Q: What is the target?

A: It is a DinB superfamily protein from Ohtaekwangia, or possibly one domain of it. The site is mostly helical, with a short loop at the chain's end.

Q: Here is the target sequence: MKRFLDTWDINNRINLLLLDSFTEEQFRKLLSGHRKADLTKHFVHIYNTRLLWLEQNDPTLANGLEKLNDHGLEKETLKEGLGKTGDAITQLIQKTMREGKVKSFSTPYEFLVFMISHEAQCRNKIVMTSISIMN

And here is the starting minibinder, 74 residues long: MTPEEFKEFASKHIDYEKENARALMEALGMDPNDKELLKAFMGEQLDDLKKVAAEKYPDDAEELIKEFEERVNQ

A model of the two together, with the target as the first chain:
Amino acid sequence: MKRFLDTWDINNRINLLLLDSFTEEQFRKLLSGHRKADLTKHFVHIYNTRLLWLEQNDPTLANGLEKLNDHGLEKETLKEGLGKTGDAITQLIQKTMREGKVKSFSTPYEFLVFMISHEAQCRNKIVMTSISIMN
Amino acid sequence: MTPEEFKEFASKHIDYEKENARALMEALGMDPNDKELLKAFMGEQLDDLKKVAAEKYPDDAEELIKEFEERVNQ
């Protein structure tokens, strides 16, 4: 249990560090809809995917959390959302490990691996996109 | 972005993703020091960074790619 929660915490910390590595100007430049930059789309996808799993497995953990879109999105709103969904998924991981089941996966271990791998893939896309923008 | 700025940015993210991959490997009961397994967890990200190096920094690409590979294997 502890090692799985630690792993998820490291993943969440990396997401926040990556988001914080962009200045407000860089973040706002992406929101302007420039055709070659789609950085906030990938962060928003992380958030909305977490919300999807919360709603499927325990909607009470999604209370007060709404789907985000990248139109007019403030960096602080995204950061707060990633923090809140990160905490909510921590609770979902604990629940699924206690119950030994999670919707759409054979085991809670497969769920954890999927979540971490999927978000690492999203971060990779963010990194590739940011290289284009910061030029 | 200069080749030096790109190298610093990419290296930082390699380090973060290594920390994440090693933590996941350990949680799954795998050897977190297994270099071949770590490379498998990071392979897509490493390949994408190499592609960017080759496409955007052709004069520096060989050196950048070598450094990224060494950094993953450290």

What kind of evidence is there?

A: All structures and binding changes here are computed predictions, not experimental observations. Each candidate is compared with the baseline, the best design so far.

Q: What does Y16I do in the binder's first helix?

A: It is predicted to bind far worse. Tyr16 lies against the target's Ile14 and Leu17, which a shorter, branched side chain may cover poorly. The candidate has no reliable modelled pose to confirm this.

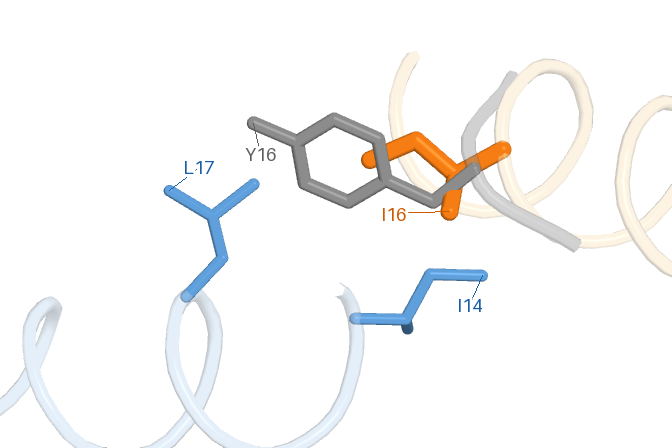
Y16I beside target Ile14 and Leu17, with the old side chain gray, the new one orange and target residues blue. Here and below, any dashes link polar atoms that lie close in one sampled model; only those that persist from model to model count as bonds in the text.

Q: And D48T, in the second helix?

A: It comes out behind in the prediction. Asp48 hydrogen-bonds to target Asn124 and touches Met128. Threonine may not reproduce those contacts, but its placement is uncertain.

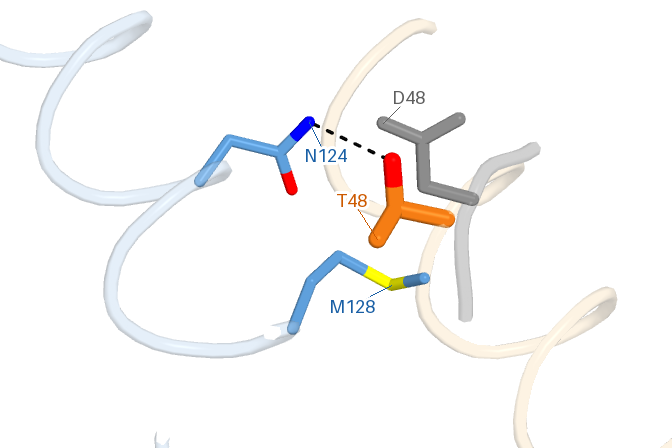
D48T with target Asn124 and Met128.

Q: What about E17Y, in the first helix?

A: This substitution is predicted to be strongly deleterious. Glu17 forms a salt bridge with target Arg123. No dependable pose emerges for tyrosine, though losing the negative charge is a plausible cause.

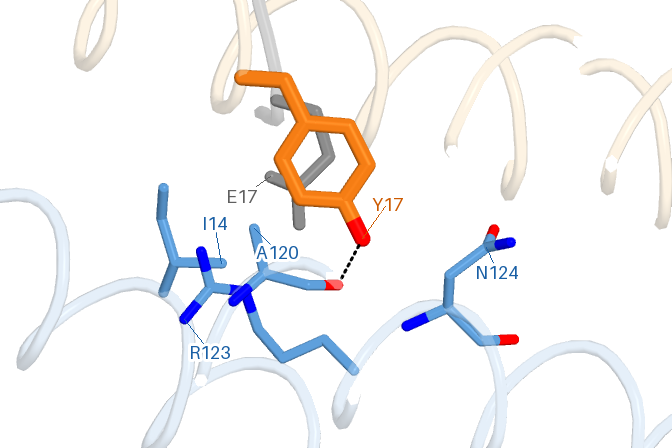
E17Y with target Ile14, Ala120, Arg123 and Asn124.

Q: How does F6L fare, earlier in that helix?

A: It is predicted to be neutral and is not kept. Both side chains rest on target Ile131, so this hydrophobic contact apparently needs no ring.

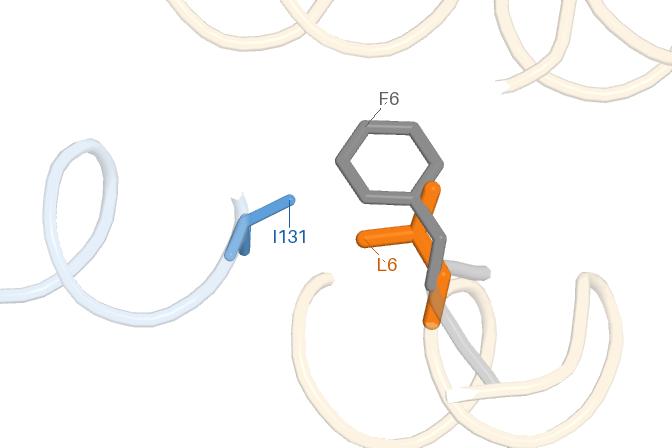
F6L beside target Ile131.

Q: What happens with N20L, also in the first helix?

A: It is predicted to bind far better and becomes the baseline. Asn20 touches target Asn11 and Ile14; leucine keeps both and reaches Thr7, Ile10 and Ile116. The binder's Leu28 also gains contact with target Phe4. Leucine probably suits this largely nonpolar patch better than an amide, which is costly to bury without hydrogen bonds.

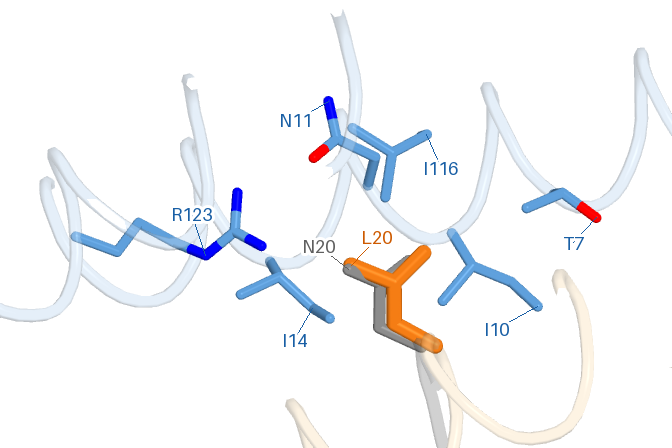
N20L among target Thr7, Ile10, Asn11, Ile14 and Ile116.

Q: And E26H, further along?

A: Predicted binding is about the same, so Glu26 stays. Both residues lie against target Arg3, and His26 adds a hydrogen bond involving the backbone, without evident benefit.

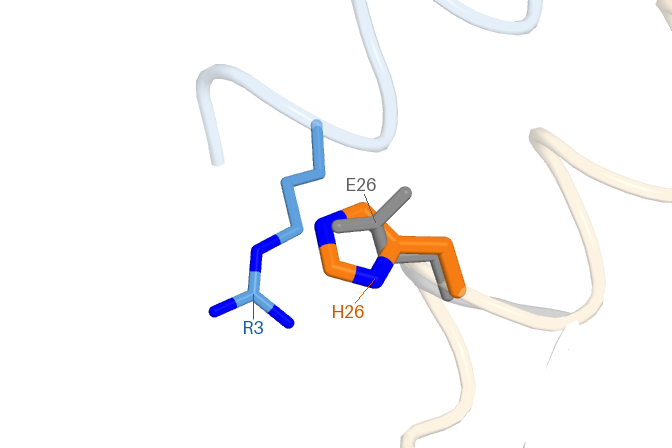
E26H beside target Arg3.

Q: What does K56R do in the second helix?

A: It comes out level in the prediction and is not adopted. Arginine keeps lysine's contact with target Ile131 and hydrogen-bonds to its backbone, while binder Phe9 gains contact with target Met134. Extra contacts need not improve a design.

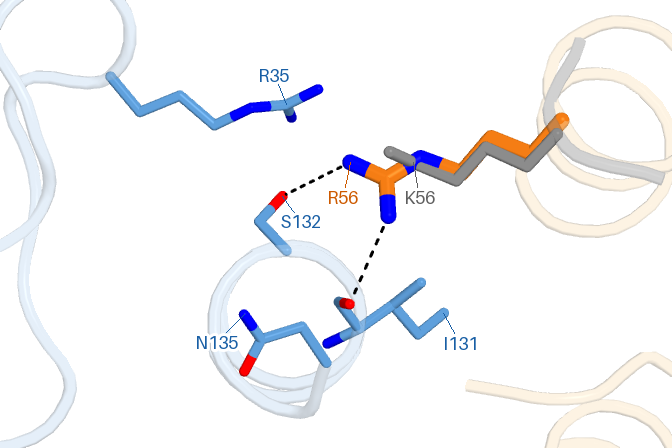
K56R with target Arg35, Ile131, Ser132 and Asn135.

Q: What about M1Y, in the binder's opening loop?

A: It is predicted to weaken binding. Met1 touches target Met134 and makes a backbone hydrogen bond to Asn135. Tyrosine still touches Met134, but the backbone bond shifts to that residue. Binder Tyr57 gains a hydrogen bond to target Asn135, while binder Lys56 loses target Ile131. The rearrangement may cost more than it returns.

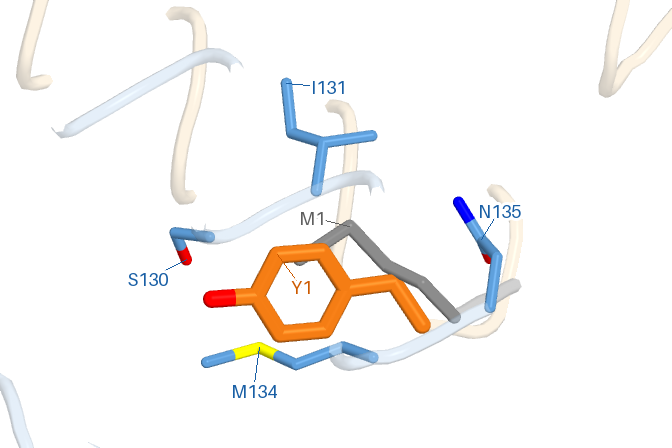
M1Y with target Ser130, Ile131, Met134 and Asn135.

Q: How does E17D fare?

A: This candidate is predicted to bind worse. The salt bridge to target Arg123 dwindles to a marginal contact, and binder Val52 and Lys56 lose target Ile131. Aspartate keeps the charge but is one carbon shorter, suggesting that reach matters too.

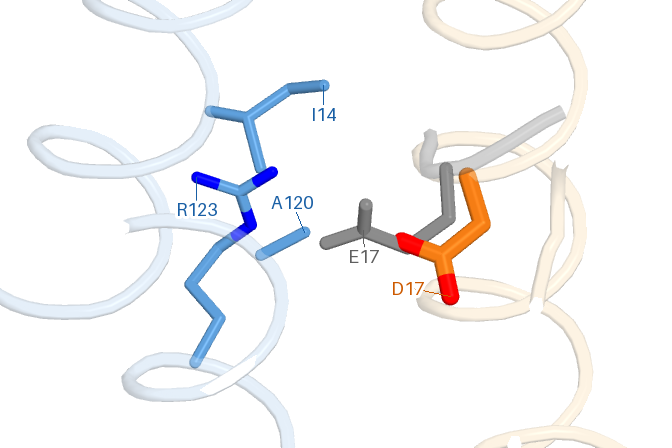
E17D with target Ile14, Ala120 and Arg123.

Q: And L20Y?

A: It falls far behind in the prediction. On the target, tyrosine retains Thr7 and Ile116 and reaches Ala120, but gives up Ile10, Asn11 and Ile14. Binder Leu24, Leu28 and Val52 also lose target Ile116, Val113 and Ile131, respectively. The ring is probably too bulky, disturbing the fit of both helices.

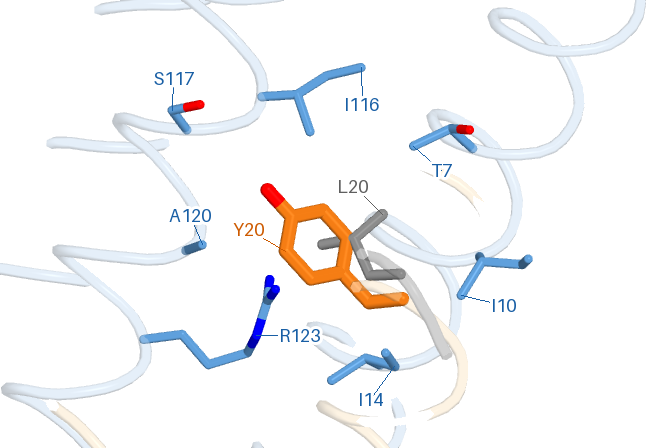
L20Y among target Thr7, Ile10, Ile14, Ile116 and Ala120.

Q: What happens with M1Q?

A: The substitution is predicted to be neutral, and Met1 remains. Glutamine preserves the contact with target Met134 without the backbone bond to Asn135, so that bond seems dispensable.

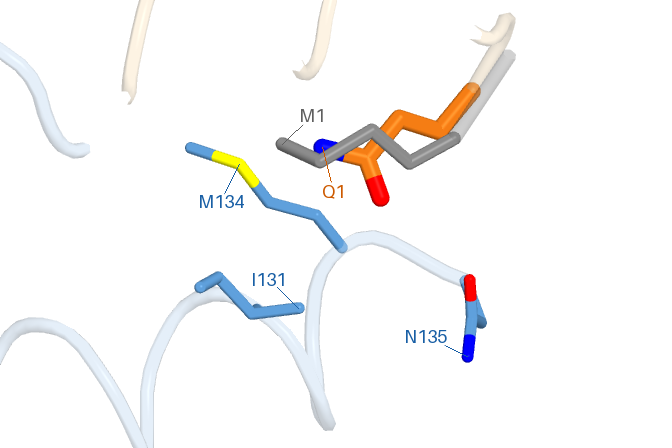
M1Q with target Ile131, Met134 and Asn135.

Q: What about L28K, late in the first helix?

A: It is predicted to be deleterious. Leu28 nestles against target Phe4 and Val113, whereas lysine only grazes Phe4. Binder Lys56 also loses target Ile131. A charged side chain probably suits this hydrophobic surface poorly.

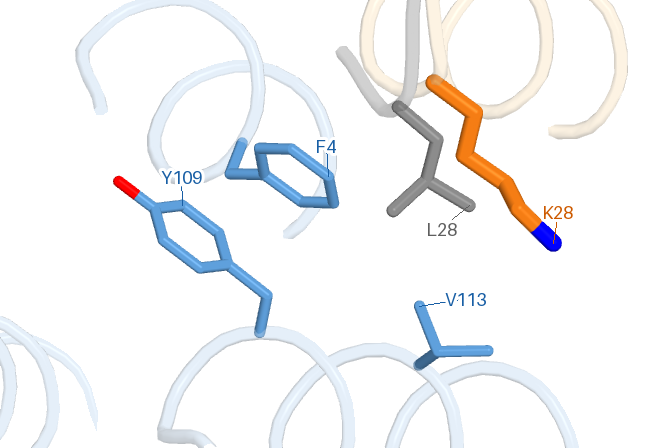
L28K with target Phe4, Tyr109 and Val113.

Q: What does L20A do?

A: It is predicted to weaken binding. Leucine's broad packing gives way to faint contacts with target Ile10, Ile14 and Arg123, and binder Leu28 loses target Phe4. Alanine is nonpolar but seems too small to fill the space.

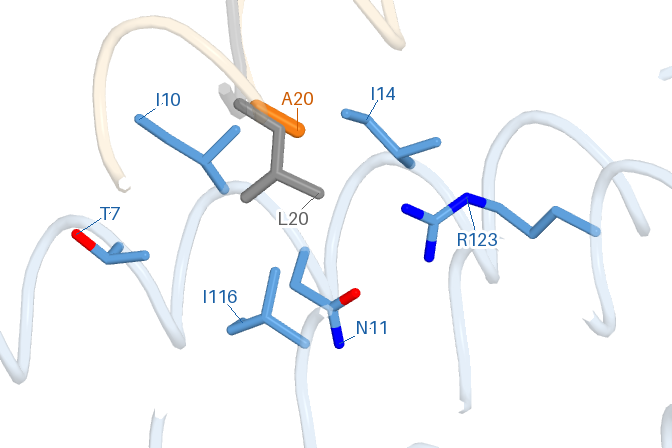
L20A among target Thr7, Ile10, Ile14, Ile116 and Arg123.

Q: And D48H?

A: The prediction puts it behind the baseline. Histidine keeps the hydrogen bond to target Asn124 and the contact with Met128, and adds packing against Asn124. Binder Val52 gains target Met128, while binder Lys56 loses target Ile131. These contacts do not clearly explain the result; the lost negative charge may matter.

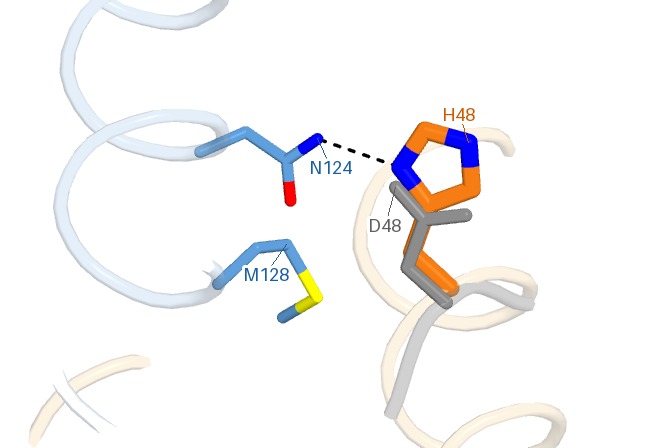
D48H beside target Asn124 and Met128.

Q: How does F9L fare, in the first helix?

A: It is predicted to strengthen binding and joins N20L in the baseline. Phe9 touches target Val127 and Ile131; leucine keeps only Ile131, but binder His13 gains a hydrogen bond to target Asn124. The smaller side chain may let the helix settle more favorably.

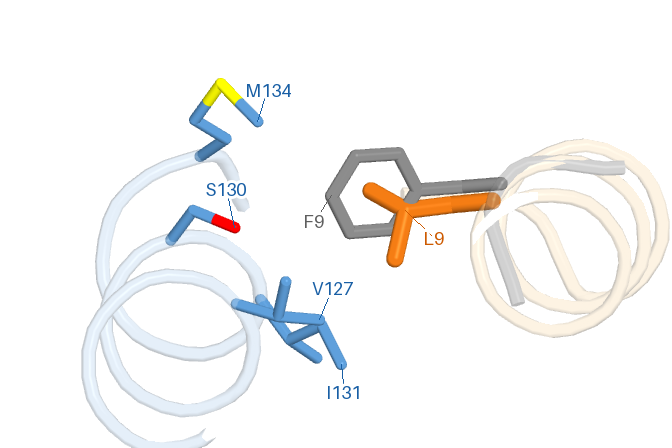
F9L with target Val127, Ser130, Ile131 and Met134.

Q: What about D48N?

A: It is predicted to bind far worse. Asparagine retains the hydrogen bond to target Asn124 and the contact with Met128. Binder Val52 replaces Leu49 against target Met128, and binder His13 gains packing against target Arg123 and Asn124. Those shifts hardly explain so large a drop. Since asparagine closely matches aspartate in shape, charge may be the difference, consistent with the threonine and histidine results.

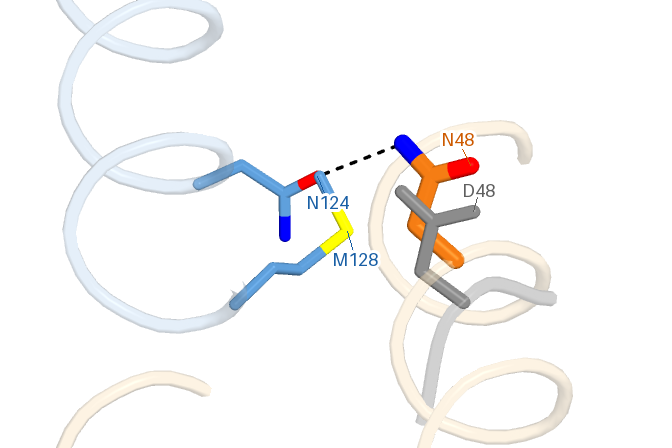
D48N with target Asn124 and Met128.

Q: Which design is best overall?

A: The one carrying N20L and F9L. It is predicted to bind far better than the start, and its interface is modelled with confidence.

Its sequence is: MTPEEFKELASKHIDYEKELARALMEALGMDPNDKELLKAFMGEQLDDLKKVAAEKYPDDAEELIKEFEERVNQ

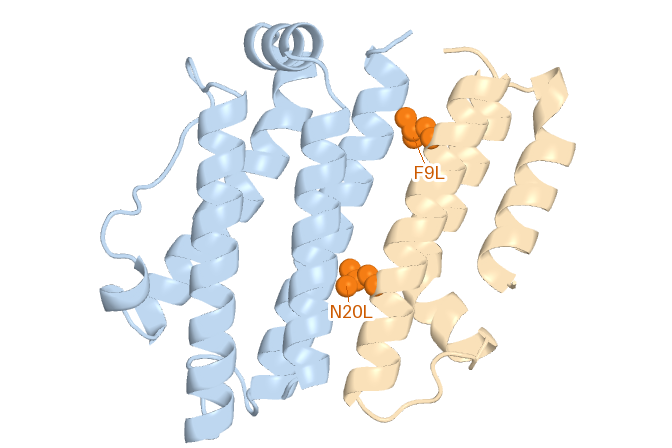
The final complex, with the target pale blue, the binder pale orange and the substituted Leu9 and Leu20 side chains as orange spheres.

Q: What does this target want from a binder?

A: The predictions favor a medium-sized hydrophobic side chain at binder position 20, facing target Thr7, Ile10, Asn11 and Ile116. Leucine beats polar asparagine, small alanine and bulky tyrosine there. They also favor leucine over phenylalanine at 9, against target Ile131; tyrosine over isoleucine at 16, against target Ile14 and Leu17; and leucine over lysine at 28, against target Phe4 and Val113.

Alongside that packing, they favor two acidic binder residues: Glu17, long enough to pair with target Arg123, and Asp48, beside target Asn124. Shortening Glu17 or removing either charge is best avoided, even when a hydrogen bond survives. Binder positions 6, 26 and 56 accept the substitutions tried without predicted gain, while position 1 tolerates glutamine but fares worse with tyrosine.